# Mutating a nanobody against a Trm112 family protein

The nanobody covers a mixed surface on the Trm112 family protein of Candidatus Nitrosotalea sp. TS. The site is made mostly of strands and loops, where isoleucine, leucine and phenylalanine side chains lie among acidic ones.

Target sequence: MEILACPIDKHFPLDIFEVLSKEDVISEGAIFCSKCSRFYPIIDEIPIMLPDELRDKNQEMEFLKKYKDKLPEKIVSKGTPWHL

Starting nanobody (VHH, 121 residues): EVQLVESGGGLVQAGGSLRLSCAASGRTISTISMGWFRQAPGKERTFVARILSSDGGTYYADSVKGRFTISRDNAKNTVYLQMNSLKPEDTAIYYCAAQQLGYDGKLRYYWGQGTQVTVSS

A model of the two together, with the target as the first chain:
Amino acid sequence: MEILACPIDKHFPLDIFEVLSKEDVISEGAIFCSKCSRFYPIIDEIPIMLPDELRDKNQEMEFLKKYKDKLPEKIVSKGTPWHL
Amino acid sequence: EVQLVESGGGLVQAGGSLRLSCAASGRTISTISMGWFRQAPGKERTFVARILSSDGGTYYADSVKGRFTISRDNAKNTVYLQMNSLKPEDTAIYYCAAQQLGYDGKLRYYWGQGTQVTVSS
């Protein structure tokens, strides 16, 4: 099994927060690096583990608005690279 | 792949206590997120408690806050659920759960076989 590590600073283990799952797969959720405070959304079963410049800010801001009551404050209100 | 074996279930009177254990093998629990879920007869499996791999932070369902405590012992590769002040509505099969990155790049839950907890009034 592969190790889930922060693509920016290689930190592990990462924290995983489920919002929705289907057939034991997390379909919507967030991954959080406690070292750099970056979050990485899981959208449609895909963990978006990319550098900031390759990420879609508009999509991710809508994601945060949609799930603001389901995800921790450290992600929604204080997360990197952006938050609400 | 992680294998999970729950133990410690049984019959207990309301107000009593039980401690569930989840022995893990195949993976070191300090590198994966662990938790407990439960399934009452005729109902869907629901979240009970989880412990974060990073800093050991704990999260609980509202229905068990203040009564249940999740903990882990990394030397024994085991996660525990201490259940105090048990109520009949806590009756369920309790499942240990792990979240791992699968071979297909997706994050998945892996489950043990479960242990029955029955709380009599």

All structures and mutation effects here come from computation, not experiment. Residues are numbered sequentially along each chain, without an antibody scheme. Each candidate carries mutations in the nanobody and is built from, and compared with, the current lead.

## Leu101Asn

Leu101 in CDR3 only grazes the target's Met1, Glu2 and Leu4. The predicted effect of Leu101Asn is a reduction in binding, so the starting design remains the lead. The candidate cannot be placed reliably on the target, but a polar amide may be a poor neighbor for target Leu4.

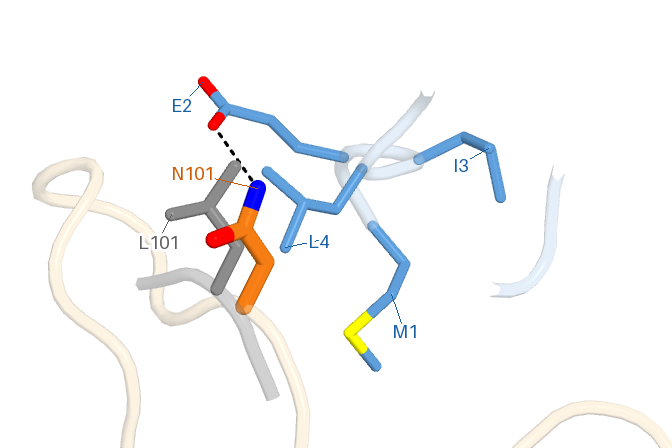
Leu101Asn near target Met1, Glu2, Ile3 and Leu4, with the old side chain gray, the new one orange and target residues blue. Dashes in these pictures mark polar contacts in a single prediction; the text follows the consensus of the predictions, so the two can differ.

## Ser54His, Lys106Tyr and Leu107Val

Ser54 in CDR2 hydrogen-bonds to target Asp15. In CDR3, Lys106 forms a salt bridge with target Glu45, and Leu107 nestles among the target's Leu4, Ile16, Ile26, Ile31 and Ile42. The candidate's predicted affinity comes out far behind the current lead's. No dependable bound structure emerges. Losing the charge pair and shortening the leucine could both be costly.

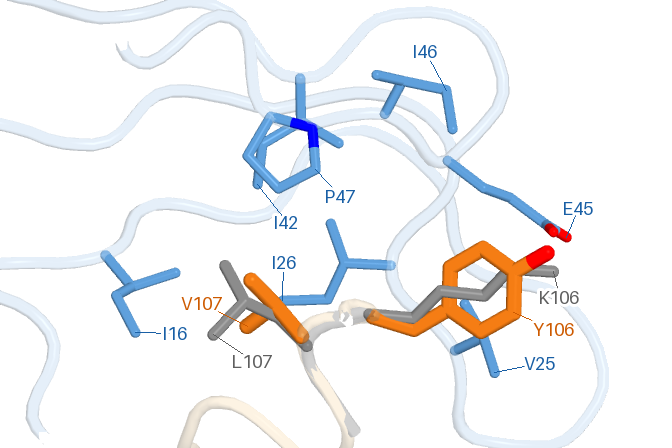
Leu107Val and Lys106Tyr with target residues including Ile16, Ile26, Ile42 and Glu45.

## Ser33Asp, Ser53Leu and Leu101Tyr

Ser33 in CDR1 brushes target Ile16, Ser53 in CDR2 rests on target Pro13, and Leu101 skims the target's N-terminus. Under these mutations, predicted binding is worse. The binding geometry is uncertain, so contacts cannot explain the loss.

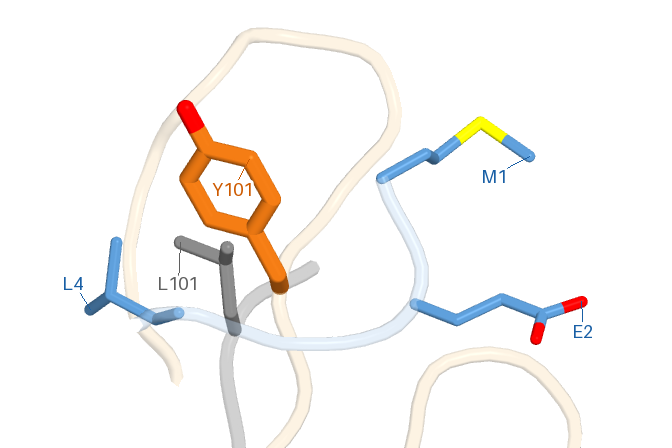
Leu101Tyr beside target Met1, Glu2 and Leu4.

## Arg27Tyr, Ser30Leu and Arg50Phe

In CDR1, Arg27 lies against target Met1 and Ser30 just reaches target Pro13. Arg50 in CDR2 hydrogen-bonds to the backbone of target Ile16. The computed interface is far worse than the current lead's. The candidate has no clear placement, though phenylalanine's inability to donate that hydrogen bond may contribute.

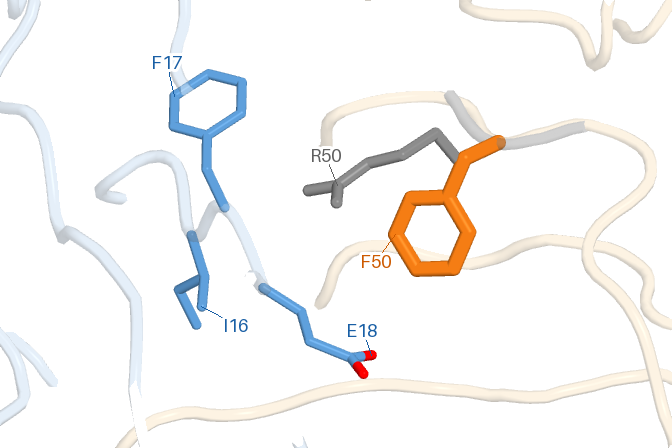
Arg50Phe, laid onto the earlier design's pose, near target Ile16, Phe17 and Glu18.

## Tyr109Lys

Tyr109 in CDR3 hydrogen-bonds to target Glu18 and pairs backbone to backbone with target Asp24. The Tyr109Lys variant gains predicted affinity and becomes the current lead.

Lysine keeps the backbone pairing, forms a salt bridge with target Glu18 and hydrogen-bonds to target Ser21. Elsewhere, the nanobody's Gln99 gains a hydrogen bond to that glutamate, and Leu101 settles against target Leu4. A flexible, positive side chain probably suits this acidic patch better than a neutral ring.

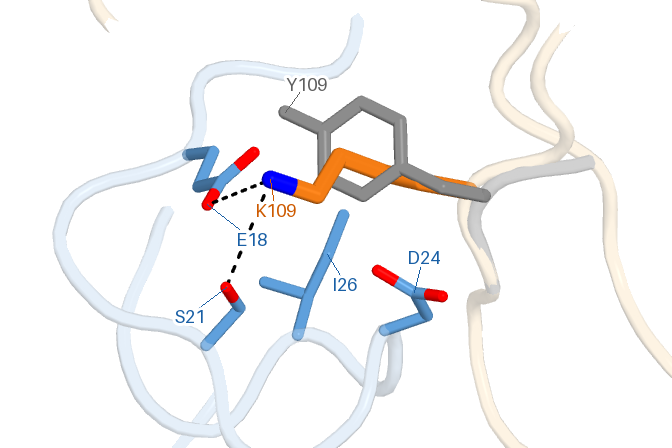
Tyr109Lys among target Glu18, Ser21, Asp24 and Ile26.

## Gln99Ile

Gln99 in CDR3 lies against target Ile16 and Ile26 while bonding to target Glu18. The predicted effect of Gln99Ile on binding is an improvement, and the mutation is carried forward. Isoleucine gives up the hydrogen bond and keeps both nonpolar contacts, suggesting that a hydrophobic match is worth more here than the polar link.

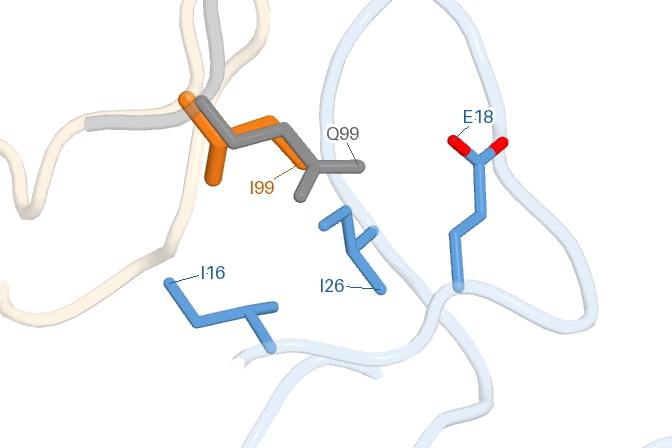
Gln99Ile beside target Ile16, Glu18 and Ile26.

## Ser33Asp, Leu52Asn and Ser54Gly

Ser33 lightly touches target Ile16, Leu52 in CDR2 covers target Asp15 and Phe17, and Ser54 bonds to that aspartate through both side chain and backbone. Predicted affinity comes out about even, and the current lead stays.

Asp33 bonds to the backbone of target Ile16 but sits near the like charge of target Asp15. The nanobody's Asp55 gains a salt bridge with target Lys74, while Arg50 loses its backbone bond and position 52 leaves target Phe17. Gains and losses appear to cancel.

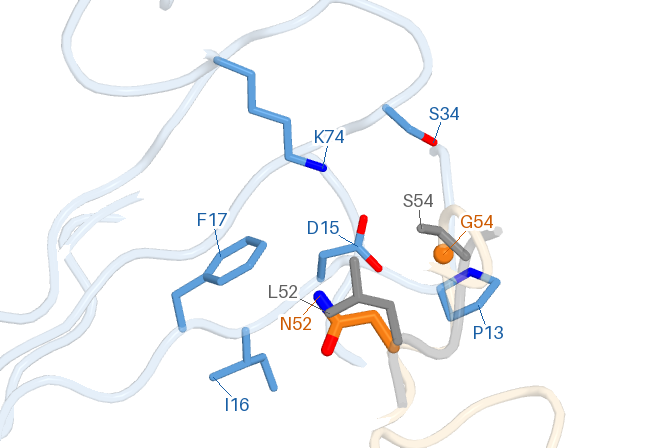
Ser54Gly and Leu52Asn with target residues including Asp15, Ile16 and Phe17.

## Ser33Asp, Leu52Asn and Asp55Ser

Ser33 and Leu52 start from the same contacts, and Asp55 in CDR2 has no steady partner. Under these mutations, predicted binding is better, and all three enter the current lead.

Asp33 and Asn52 both hydrogen-bond to the backbone of target Ile16. Ser55 bonds to target Asp15, while the Ser54 side chain trades that partner for target His11 and the Pro13 backbone. Offering an acidic residue a hydroxyl in place of another negative charge plausibly helps this network form.

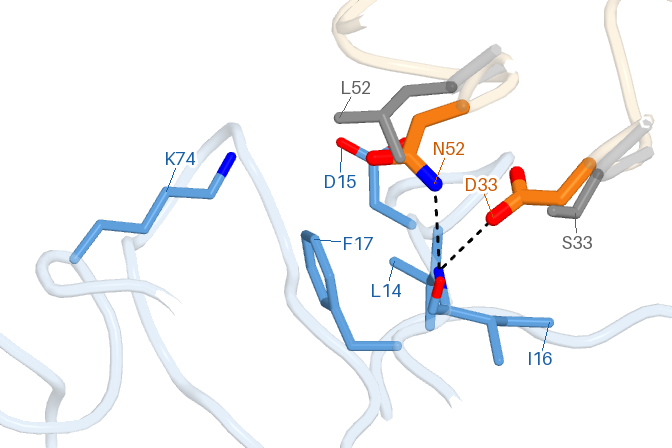
Leu52Asn and Ser33Asp near target Leu14, Asp15, Ile16, Phe17 and Lys74.

## Ser30His

Ser30 makes only glancing contact with target Pro13. The computed interface for Ser30His is worse than the current lead's. Histidine touches the proline just as faintly, so the contacts leave this result unexplained.

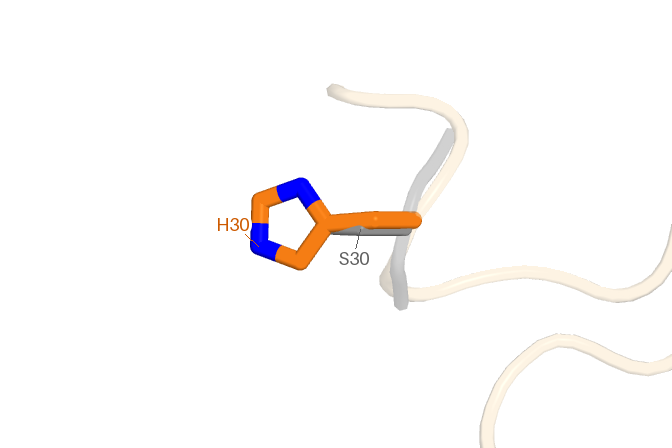
Ser30His, with no target residue close enough to be drawn.

## Ser54Gly

Ser54 now hydrogen-bonds to the target's His11, Ser34 and Pro13 backbone. The Ser54Gly variant roughly keeps its predicted affinity, and the current lead retains serine. Glycine preserves only a bond from its backbone to target Asp15. The hydroxyl's bonds may add little overall, perhaps because they replace similar bonds to water.

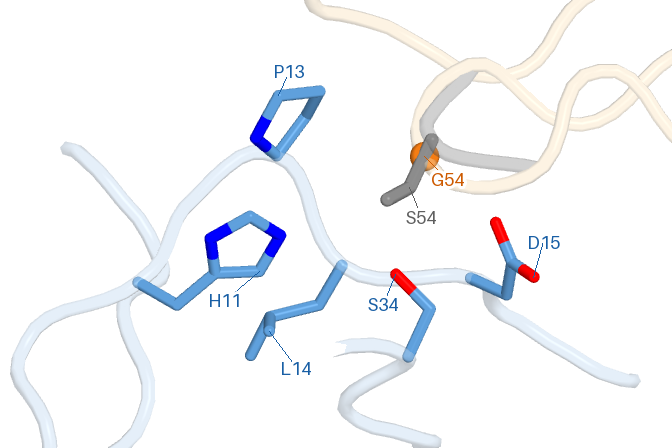
Ser54Gly beside target His11, Pro13, Leu14, Asp15 and Ser34.

## Asn52Gln, Ser54Gly and Ser55Asp

Asn52 bonds to the backbone of target Ile16, and both serines engage target Asp15. The predicted effect on binding is a large reduction.

Gln52 keeps asparagine's contacts, while Asp55 reaches target Lys74 but puts negative charge beside target Asp15. Since Ser54Gly alone is neutral, suspicion falls on that repulsion and on the longer amide at position 52.

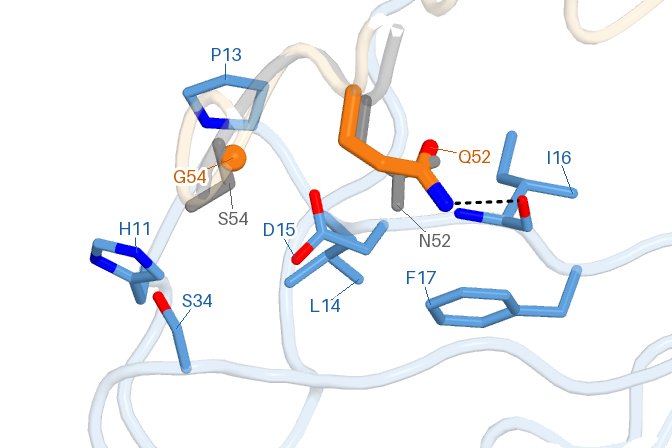
Ser54Gly and Asn52Gln with target residues including His11, Asp15, Ile16 and Phe17.

## Asp33Thr, Asn52Leu and Ile99Leu

Asp33 and Asn52 bond to the backbone of target Ile16, and Ile99 rests on target Ile16 and Ile26. The candidate's predicted affinity comes out far behind the current lead's. Both backbone bonds disappear, whereas Leu99 keeps the same partners. The lost bonds are a likely cause, though leucine's different shape may also matter.

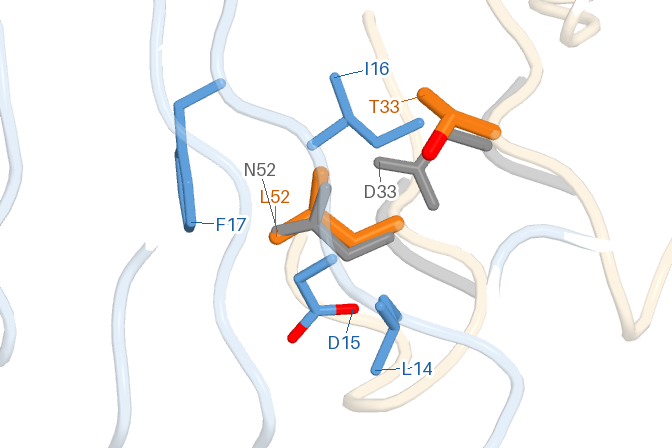
Asn52Leu and Asp33Thr along target Leu14, Asp15, Ile16 and Phe17.

## Asn52Leu, Ser55Asp and Leu107Phe

Asn52 and Ser55 hydrogen-bond to target Ile16 and Asp15 respectively, and Leu107 occupies the target's hydrophobic cluster. Under these mutations, predicted binding is far worse.

Phe107 keeps leucine's partners and adds target Pro47, but Leu52 loses the backbone bond and Asp55 again approaches target Asp15. The CDR2 changes could account for the drop, so phenylalanine's own effect is unknown.

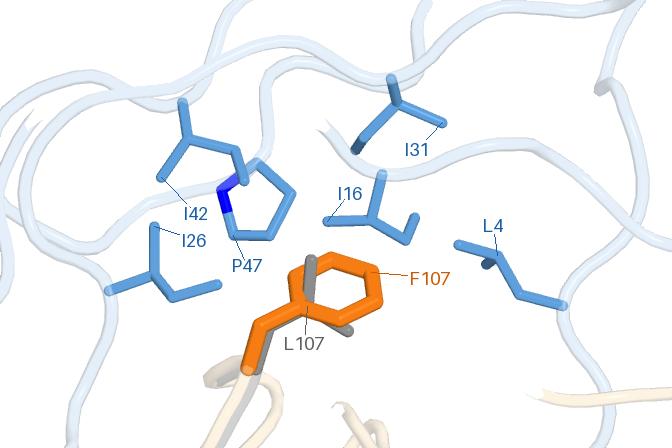
Leu107Phe among target Leu4, Ile16, Ile26, Ile31, Ile42 and Pro47.

## Ser53Ala, Gly57Asp and Gly102Ser

Ser53 rests on target Pro13 and bonds to the backbone of target Leu14. Gly57 in CDR2 has no steady contact, and Gly102 in CDR3 grazes target Glu2. The computed interface is better than the current lead's, and all three mutations are kept.

Asp57 forms a salt bridge with target Lys74. Ala53 stays on the proline and bonds through its backbone to target Asp15, while Ser102 finds no lasting partner. The new charge pair is a plausible source of the gain, although no candidate isolates it.

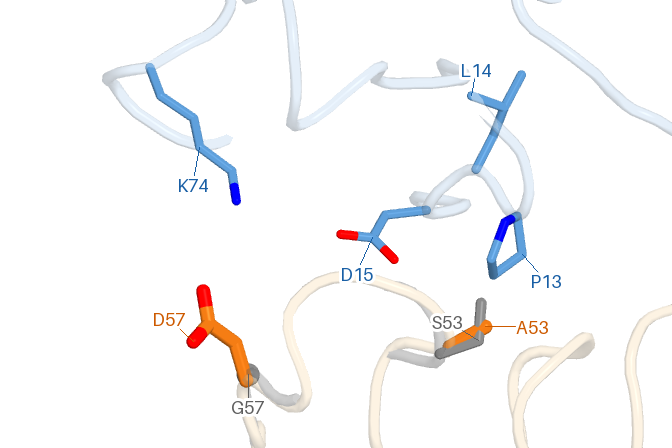
Ser53Ala and Gly57Asp near target Pro13, Leu14, Asp15 and Lys74.

## Arg50Leu, Ala53Asn and Gly105Met

Arg50 engages the target's Ile16 backbone and Phe17, Ala53 contacts target Pro13 and Asp15, and Gly105 in CDR3 skims target Pro47. This variant loses predicted affinity by a wide margin.

Leu50 hardly reaches the target, and Met105 adds no firm contact. Positions 50 and 52 lose their bonds to target Ile16, and position 53 its bond to target Asp15. A disrupted CDR2 network probably underlies the loss.

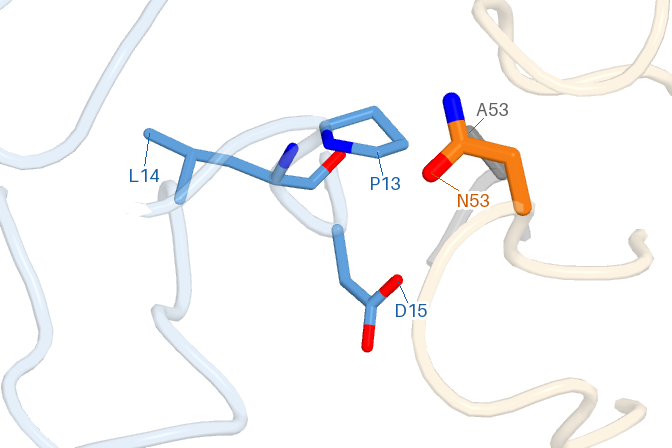
Ala53Asn beside target Pro13, Leu14 and Asp15.

## Thr31Tyr, Asn52Lys and Leu107Ile

Thr31 in CDR1 touches target Phe12, Asn52 contacts target Asp15 and Ile16, and Leu107 sits in the hydrophobic cluster. The predicted effect on binding is a large reduction.

Tyr31 adds contact with target Pro13, and Lys52 keeps the backbone bond. Ile107 gains target Pro47 but loses target Ile31 and Ile42. Branching nearer the backbone may fit the cluster poorly, though contacts lost by the nanobody's Asp33, Arg50 and Ala53 could matter too.

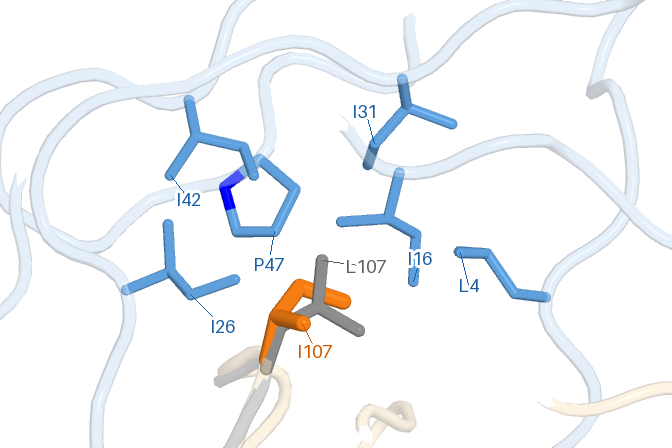
Leu107Ile with target Leu4, Ile16, Ile26, Ile31, Ile42 and Pro47.

## Tyr59Ala

Tyr59 in CDR2 leans on target Phe17. The predicted affinity of Tyr59Ala comes out about even, and the current lead keeps tyrosine. Alanine makes no steady contact and Arg50 loses its backbone bond, but Asn52 now touches target Phe17. The aromatic contact seems dispensable.

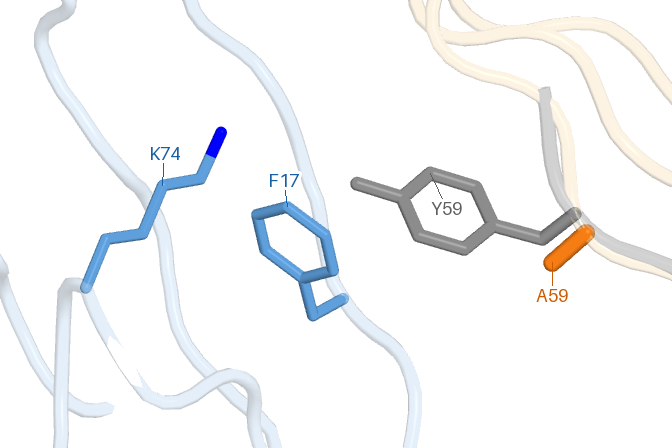
Tyr59Ala near target Phe17 and Lys74.

## Ala53Asn, Ser54Glu and Tyr103Arg

Ala53 and Ser54 both lie on target Pro13 and bond through their backbones to target Asp15. Tyr103 in CDR3 brushes target Met1. Under these mutations, predicted binding is far worse.

Glu54 brings negative charge close to target Asp15, Asn53 bonds to the backbone of target Leu14 instead, and Arg103 only grazes target Glu2. The nanobody's Arg50 also loses its contacts. Repulsion is a reasonable explanation, but Ala53Asn appears in two large losses and may share the blame.

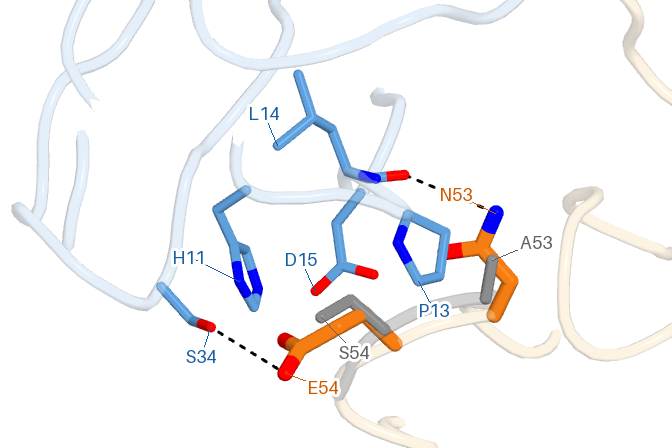
Ser54Glu and Ala53Asn beside target His11, Pro13, Leu14, Asp15 and Ser34.

## The final lead and what the predictions favor

The best design carries Ser33Asp, Leu52Asn, Ser53Ala, Asp55Ser, Gly57Asp, Gln99Ile, Gly102Ser and Tyr109Lys. Its interface is modelled with confidence, and it is predicted to bind far better than the starting nanobody.

Final sequence: EVQLVESGGGLVQAGGSLRLSCAASGRTISTIDMGWFRQAPGKERTFVARINASSGDTYYADSVKGRFTISRDNAKNTVYLQMNSLKPEDTAIYYCAAIQLSYDGKLRKYWGQGTQVTVSS

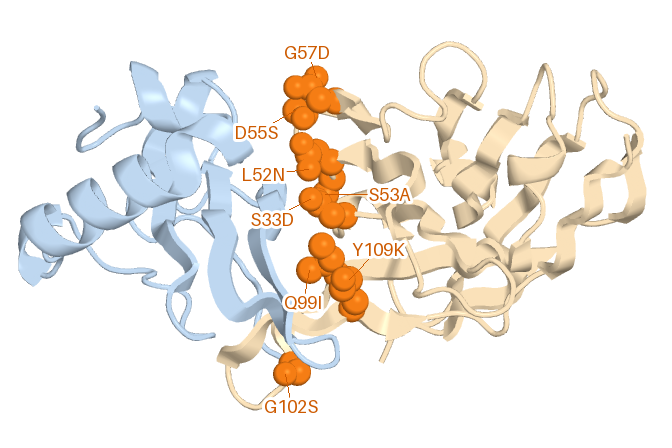
The final complex, with the target pale blue, the nanobody pale orange and side chains that differ from the start as orange spheres.

In CDR3, the predictions favor aliphatic side chains against the target's hydrophobic cluster and a positive charge beside target Glu18. Ile99 and Lys109 have the clearest support, each from a single mutation. Leu107 contacts the cluster broadly, and every candidate replacing it fares much worse, though always with other mutations present.

Along the target's Asp15 and Ile16, the predictions favor compact polar side chains: Asp33 and Asn52 for the exposed backbone, and Ser55 for the carboxylate. They also favor the combination that sets a small Ala53 on target Pro13 and an acidic Asp57 by target Lys74. Arg50 appears worth keeping, whereas the side chains of Ser54 and Tyr59 can each be removed at little predicted cost.

The predictions disfavor asparagine at nanobody position 101 and histidine at 30. With the caution due to combined mutations, they also argue against acidic residues at 54 or 55, and against longer or nonpolar replacements for Asn52.